User: An arginine stands out from a helix of this target, a bacterial RidA family protein, and an antibody Fv is modelled against it.

Target: MPNGQVPESFADQCHAVWRNILAILNAAGMPPTNIVKLTTFLTDREQATLNGEIRREYLVDHQPAITVMVAQTLTAPWLLEIEAIAMA

Starting Fv: VH: QVQLVQSGAEVKKPGASVKVSCKGSGYTFNWNFIHWVRQAPGQRLEWIGEILPGSSYKYYNQKFKGRVTLTVDISASTAYMELSSLRSEDTAVYYCARLTLIIGYSGFLDVWGQGTLVTVSS VL: DVVMTQSPLSLPVTPGEPASISCRSSQSLLNSNGNSYLNWYLQKPGQSPQLLIYGASNRASGVPDRFSGSGSGTDFTLKISRVEAEDVGVYYCMQTFDFPLTFGQGTKVEIK

Structure prediction before any mutation:
């Protein structure tokens, strides 16, 4: 959802998170290829494969340092949180 | 300067397909969404869908179920909208537009192409 | 789909006088972050639409300060404090809260 409303499915939530990352990068004048580190928190290990597939849609051939772990998010019903570190 | 330049007007018969091109310049094509919007004569603007050129991500208005395809050619910095099984009701000006994303907001369409008139008549 | 309803649909104005356009959505456009996901566009005769206002009340770069937007949730207003001849065209509100993105019917502003 473009509005920040929490989507029901994991895939839709994952895309919403990536849209927000793109907005932040754009405000800083950076492409996704400036990302050097991604840290992803999932509420369910069963989502790890789909998380990776969607990440590759946005990063394509770019390979930052990546950590994925299982944790609870602060705000239900979010099924994931992603943070990124970027360098120009 | 940032520009979106569209292909020229087209006249089609019912049942045919049309493919409209939208070439971007003056900005990073890969990481800015391109939206497609149409306007039939005397009607409101109607959203068709969006595509992120540097990824596989696309999303379509369900109204166009199965008839619209959005694609890109990255090396040419060009987006395409193909609409199939054309009907007279598809006669419209078709626009491409670039989305500017804003932190904490969905963004806005800030740069528009000049429009492509597609006329569907028997 | 979120239905956007504008009024009036036709607005003849005298230059130098104010104009006001209303836009109402079938559901709230207010996000938990406090922003209302509503943009205003002007389509001048023979031209592509151009952005005037985003987030209900923020003027886009280069837009004169005679344009102002207000409202939240479901009811929004675009005001032109002193209409000029260059302001003629069709004004659209657009919601960006939910897919599909939808526009109002348009308000044709013209000089009488």
């Amino acid at each position: 959802m473009p509005n920040g409303q929490v989507p029901e499915s994991f895939a839709d939530q994952c895309h919403a998170v990536w849209r927000n990352i793109l907005a932040i990068l754009n405000a800083a004048g950076m492409p996704p290829t400036n990302i050097v580190k991604l840290t992803t928190f999932l509420t369910d290990r069963e989502q790890a494969t789909l998380n990776g597939e969607i990440r590759r849609e946005y990063l394509v051939d770019h390979q930052p340092a990546i950590t994925v772990m299982v944790a609870q998010t602060l705000t239900a019903p979010w099924l994931l949180e992603i943070e990124a570190i970027a360098m120009a | 300067q940032v520009q979106l330049v569209q292909s020229g007007a087209e006249v089609k018969k019912p049942g045919a397909s049309v493919k409209v091109s939208c070439k971007g310049s003056g900005y990073t094509f890969n990481w800015n969404f391109i939206h497609w919007v149409r306007q039939a004569p005397g009607q409101r603007l109607e959203w068709i869908g969006e595509i992120l050129p540097g990824s596989s991500y696309k999303y379509y208005n369900q109204k166009f179920k199965g008839r619209v395809t959005l694609t890109v050619d990255i090396s040419a910095s060009t987006a395409y909208m193909e609409l199939s099984s054309l009907r007279s009701e598809d006669t419209a000006v078709y626009y491409c537009a670039r989305l500017t994303l804003i932190i904490g907001y969905s963004g806005f369409l800030d740069v528009w192409g000049q429009g492509t008139l597609v006329t569907v008549s028997s | 789909d979120v239905v956007m309803t504008q009024s009036p649909l036709s607005l003849p104005v005298t230059p130098g006088e104010p104009a006001s356009i209303s836009c109402r959505s079938s559901q709230s456009l207010l996000n938990s972050n406090g922003n209302s996901y509503l943009n205003w566009y002007l389509q001048k005769p023979g031209q592509s639409p151009q952005l005037l206002i985003y987030g209900a009340s923020n003027r886009a770069s280069g837009v004169p300060d005679r344009f102002s937007g207000s409202g939240s949730g479901t009811d929004f207003t675009l005001k032109i404090s002193r209409v000029e001849a260059e302001d003629v065209g069709v004004y659209y509100c657009m919601q960006t809260f939910d897919f599909p993105l939808t526009f109002g019917q348009g308000t044709k502003v013209e000089i009488k």

How do they meet?

Model: That arginine, target R19, forms a salt bridge with VH E50 and lies against VH F33 and L101. VH covers the surrounding helices, while VL meets the target's N-terminal loop. Numbering runs sequentially along each chain, without an antibody scheme. Every structure and change in binding described here is a prediction, not a measurement.

User: The first round is VH E50A, at the glutamate paired with target R19. Gain, loss or no change?

Model: A large predicted loss, so the starting design remains the current lead. The variant has no reliable placement on the target. Alanine cannot balance the arginine's charge, which probably costs an anchor.

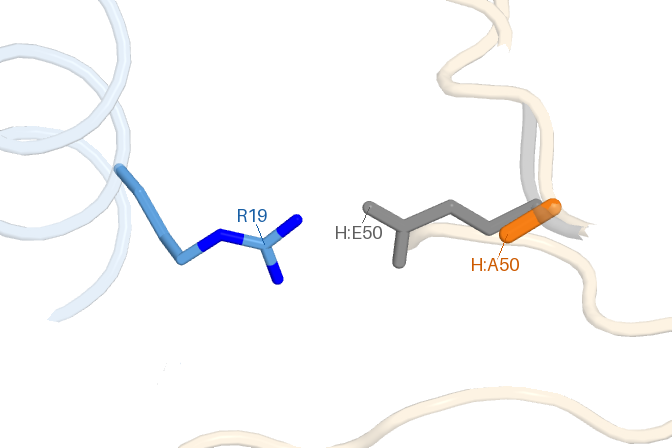
VH E50A laid onto the earlier pose beside target R19, with the old side chain gray, the new one orange and the target blue. Each close-up shows one of several predicted models, with close polar atoms joined by dashes; the description keeps to bonds found in a majority of the models.

User: VL F99 rests on target P2. Would the F99W variant outcompete the current lead?

Model: No, it is predicted to lose. Its position is uncertain, but the larger indole may not fit where a phenyl ring meets the proline.

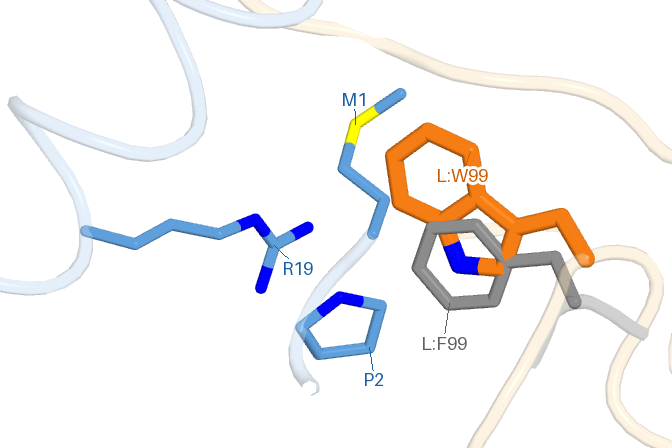
VL F99W with target M1, P2 and R19.

User: VH E50D changes the partner of target R19, and VH S106W changes a serine lying against target P2. Is the pair better, worse or a tie?

Model: Far worse, by prediction, with no trustworthy pose. Aspartate keeps the charge but may fall short of the arginine, and tryptophan may crowd the loop. Either could be responsible.

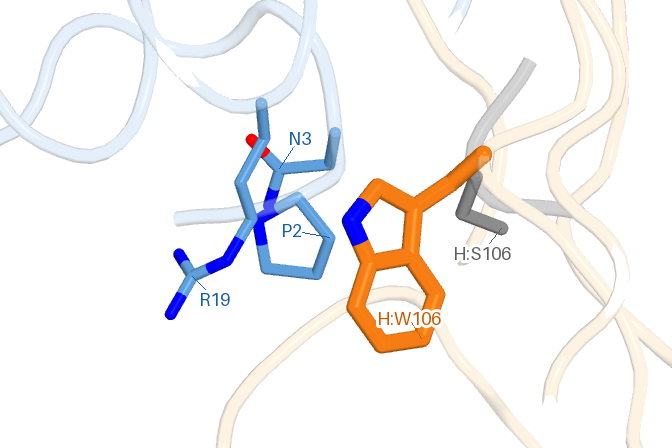
VH S106W with target P2, N3 and R19.

User: VH L101 sits against target R19, L22 and A23. Would L101W be a gain or a loss for binding?

Model: A predicted loss. No dependable structure emerges, though a rigid double ring is plausibly too bulky against this helix.

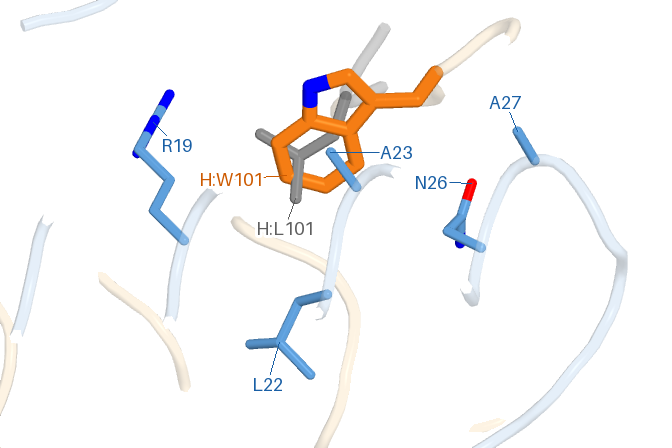
VH L101W with target R19, L22, A23, N26 and A27.

User: VH Y57 leans on target H15. Would Y57D hurt how the binder sticks?

Model: Yes, it's predicted to hurt badly, and the pose becomes uncertain. Aspartate gives up the aromatic surface and brings negative charge near target E57, both possible costs.

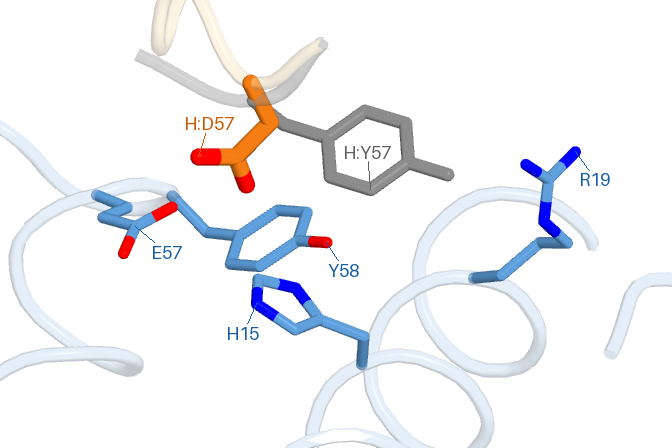
VH Y57D laid onto the earlier pose, with target H15, R19, E57 and Y58.

User: VH L101M changes that leucine on the helix, and VH G104N changes a glycine without a consistent contact. Will the target be bound less tightly?

Model: No, about equally tightly in the prediction, and neither is kept. The methionine touches target L22, A23 and N26, and the asparagine makes a backbone hydrogen bond with target N20. Packing on target E57 and Y58 is reduced, so gains and losses may cancel.

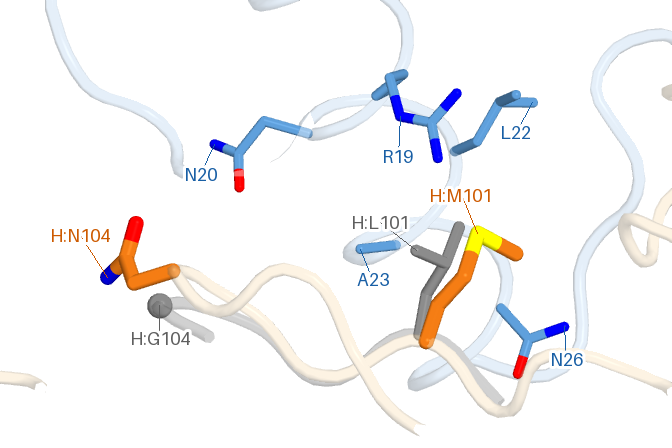
VH L101M and G104N with target R19, N20, L22, A23 and N26.

User: VL T96 only grazes target P2 and N3. Gain, loss or no change from T96V?

Model: A predicted gain, and this becomes the current lead. Valine itself just brushes target P2. Elsewhere, VH S55 and S56 now hydrogen-bond to the backbone of target E57, and VH Y57 to that of target M1, while some earlier contacts with target E57 and Y58 go. Swapping a hydroxyl for a methyl may help indirectly, by changing how CDR-L3 sits.

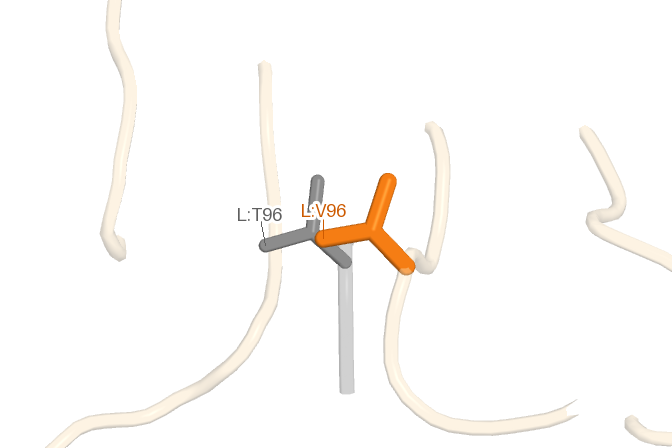
VL T96V, with no target residue close enough to draw.

User: VH Y57 now touches target M1, H15 and Y58, and VL N31 hydrogen-bonds to the backbone of target G4. Would VH Y57W with VL N31L outcompete the current lead?

Model: No, it is expected to lose by a wide margin. Tryptophan keeps only target H15, and leucine makes no lasting contact. Losing the tyrosine hydroxyl and asparagine amide probably loosens the target's loop, but their effects cannot be separated.

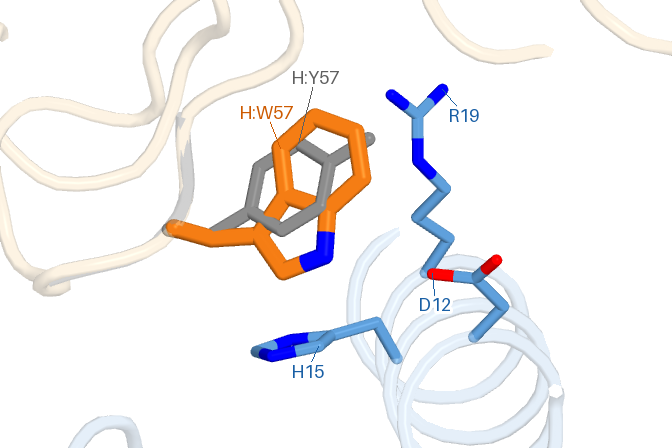
VH Y57W with target D12, H15 and R19, the old binder laid onto the new pose.

User: VL F99 now lies against target M1 and P2. Is F99M better, worse or a tie?

Model: Worse, as modelled. Methionine loses both contacts and merely skims target R19, while VL N31 and Y37 let go of target G4. A flexible chain seems to support this loop less well than the ring.

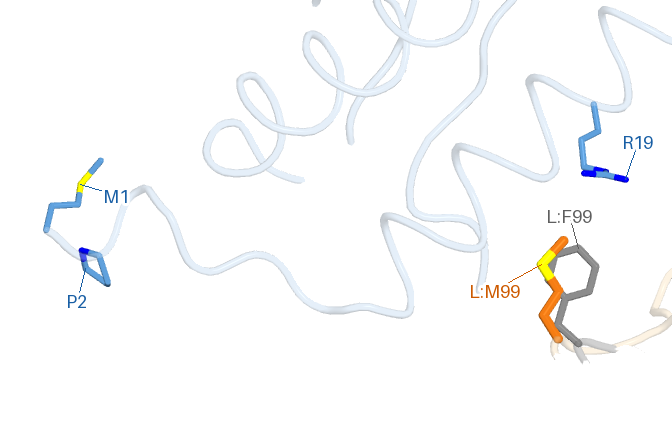
VL F99M with target M1, P2 and R19.

User: On the other chain, VH L99 hardly reaches target R19. Would L99F be a gain or a loss?

Model: A computed loss. The ring engages the arginine no better. Hydrogen bonds appear to target N3 and N26, but others to target M1 and G4 disappear, suggesting that the bulk shifts the interface unfavorably.

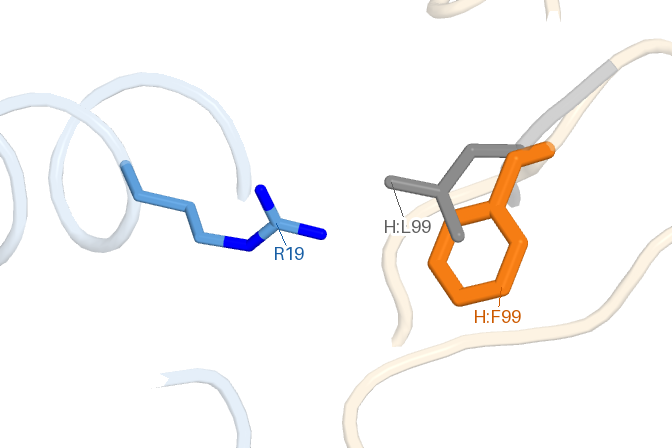
VH L99F with target R19.

User: VL S32 has no stable contact with the target. Would S32N hurt binding?

Model: Yes, it's predicted to hurt. Asparagine makes no stable contact either. Hydrogen bonds rearrange around target M1, N3 and E57, but the contacts give no clear explanation.

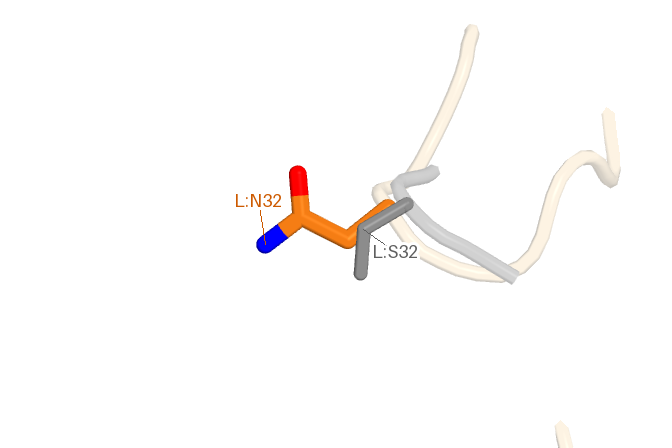
VL S32N, the old binder laid onto the new pose, with no target residue near enough to draw.

User: VL F99Y adds a hydroxyl to the ring against target M1 and P2. Will the target be bound less tightly?

Model: Yes, less tightly, the prediction says. Tyrosine keeps both contacts, and VL F97 gains a hold on target N3, but neighboring hydrogen bonds to target M1 and G4 are lost. The hydroxyl may nudge the loop aside.

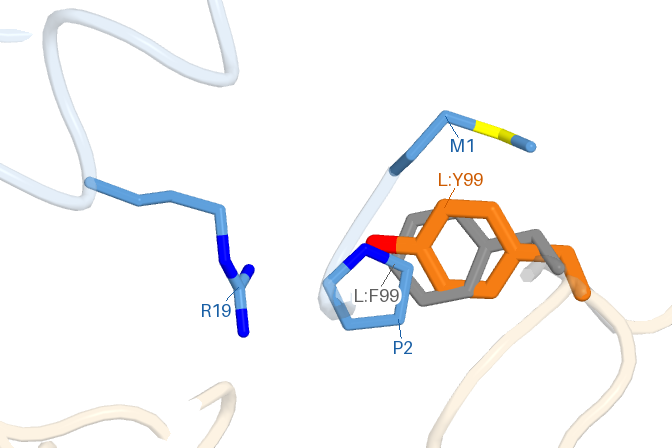
VL F99Y with target M1, P2 and R19.

User: VH W31 covers target P31 and P32, while VH S106 now only brushes target P2. Gain, loss or no change from W31L with S106D?

Model: A predicted loss. The aspartate meets target P2 and forms a salt bridge with target R19, while the leucine leaves the prolines for target Y58. Lost ring packing may outweigh the new charge pair, though neither mutation is tested alone.

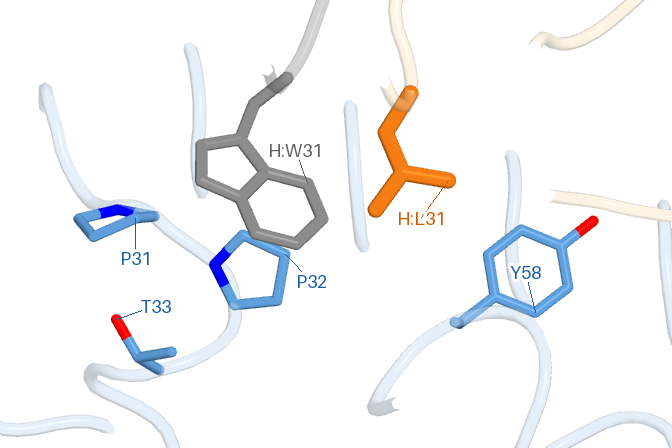
VH W31L with target P31, P32, T33 and Y58.

User: VH N32 lightly touches target N26, and VH S56 shares a backbone-to-backbone hydrogen bond with target E57. Would N32Q with S56R outcompete the current lead?

Model: Yes, it is predicted to, and both join VL T96V in the current lead. Arginine keeps the backbone bond and adds packing against target E57, although VH S55 loses its bond there. Glutamine still only grazes target N26. A long, positive side chain plausibly suits the glutamate, but the credit belongs to the pair.

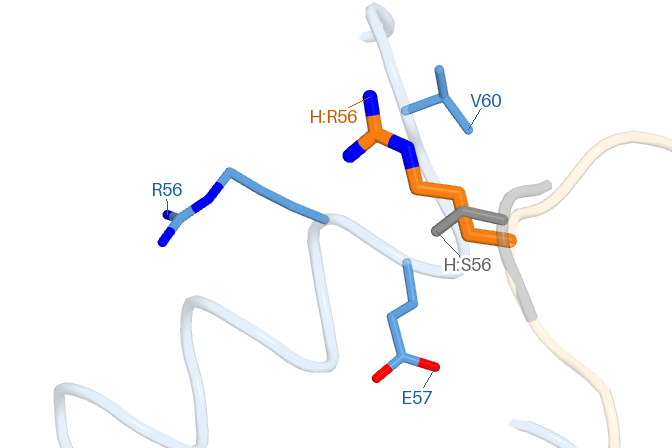
VH S56R with target R56, E57 and V60.

User: VH W31I replaces the tryptophan over target P31 and P32. Better, worse or a tie?

Model: Far worse in the prediction. Isoleucine touches target N26 and P31, with a backbone hydrogen bond to the former, but misses target P32. VL contacts with target G4 also vanish. The broad indole probably spans the prolines as a smaller, branched side chain cannot.

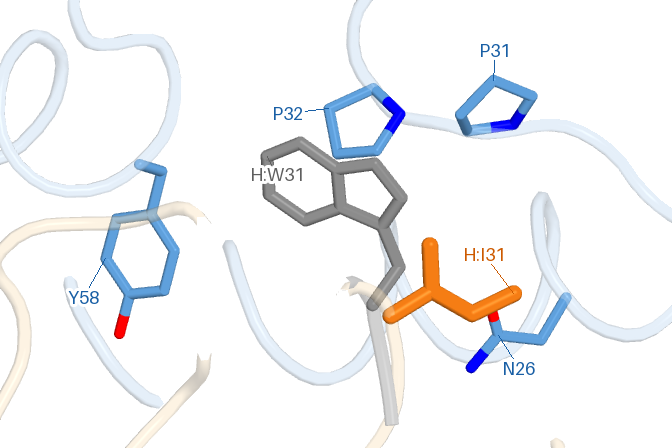
VH W31I with target N26, P31, P32 and Y58.

User: VL D98 makes glancing contact with target M1. Would D98Q be a gain or a loss?

Model: A predicted gain, carried into the current lead. Glutamine only skims target P2, so the contacts don't explain it. Removing a negative charge beside the loop is one possible reason.

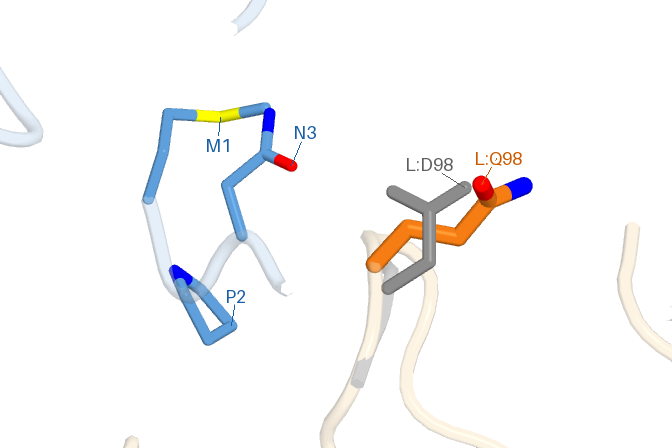
VL D98Q with target M1, P2 and N3.

User: VH R56S reverts the arginine against target E57, and VL F99L replaces the ring on target M1 and P2. Would they hurt binding?

Model: Yes, they're predicted to hurt greatly. Serine keeps the backbone bond but loses the packing, and leucine retains only target P2. VH S106 gains contacts with that proline, apparently too little to compensate. Both mutations may contribute.

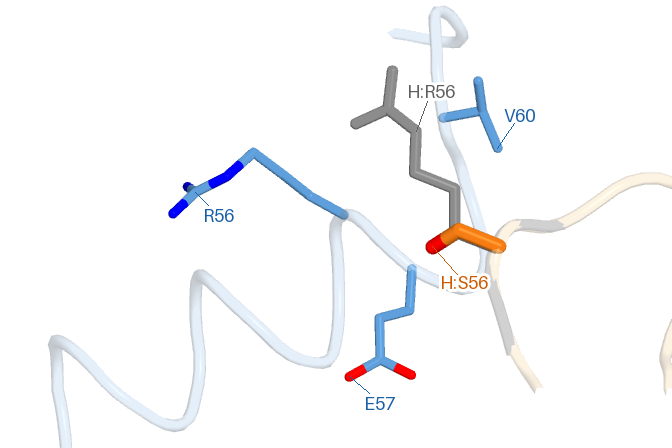
VH R56S with target R56, E57 and V60.

User: In the current lead, VL F99 still touches target M1 and P2. Will the target be bound less tightly after F99M in this background?

Model: Yes, less tightly, as computed. Methionine finds no consistent contact, and VL N31, Y37 and F97 lose interactions with target G4. Again, the phenyl ring appears to hold the loop in place.

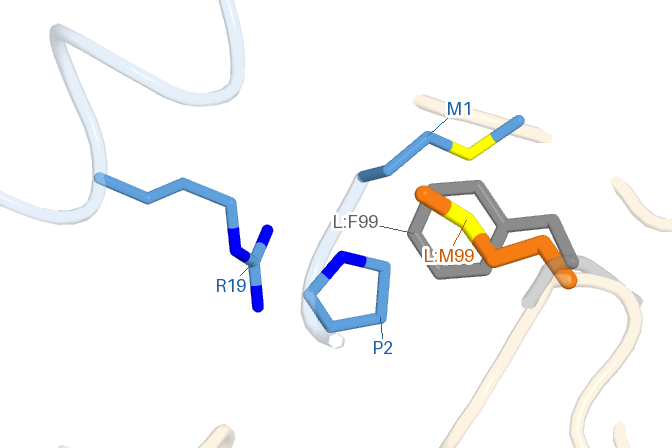
VL F99M with target M1, P2 and R19.

User: Which design comes out best overall?

Model: The one carrying VH N32Q and S56R with VL T96V and D98Q. It is predicted to bind far better than the start, with moderate confidence in the modelled interface.

Final Fv: VH: QVQLVQSGAEVKKPGASVKVSCKGSGYTFNWQFIHWVRQAPGQRLEWIGEILPGSRYKYYNQKFKGRVTLTVDISASTAYMELSSLRSEDTAVYYCARLTLIIGYSGFLDVWGQGTLVTVSS VL: DVVMTQSPLSLPVTPGEPASISCRSSQSLLNSNGNSYLNWYLQKPGQSPQLLIYGASNRASGVPDRFSGSGSGTDFTLKISRVEAEDVGVYYCMQVFQFPLTFGQGTKVEIK

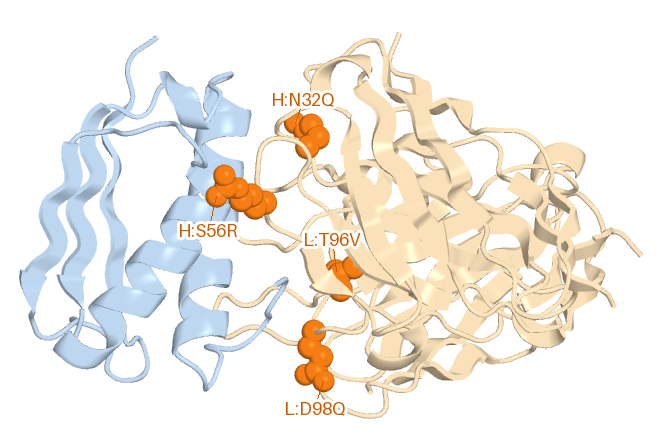
The final complex, with the target pale blue, the binder pale orange and side chains that differ from the start as orange spheres.

User: What does this target want from a binder?

Model: On the helices, the predictions favor glutamate at VH 50 for target R19, tyrosine at VH 57 for target H15 and Y58, and a medium-sized hydrophobic side chain at VH 101 for target L22 and A23. They favor tryptophan at VH 31 across target P31 and P32. As a pair, arginine at VH 56 and glutamine at VH 32 also do well, the former lying against target E57 and the latter hydrogen-bonding to target N26 in the final model.

At the N-terminal loop, they favor phenylalanine at VL 99 against target M1 and P2, with VL N31 and F97 bonding to the backbone of target G4. Valine at VL 96 and glutamine at VL 98 are preferred despite little direct contact.

They disfavor removing the charge at VH 50, giving up the rings at VH 31 or 57, adding aromatic bulk at VH 99 or 101, asparagine at VL 32, and every replacement tried for VL F99, even tyrosine.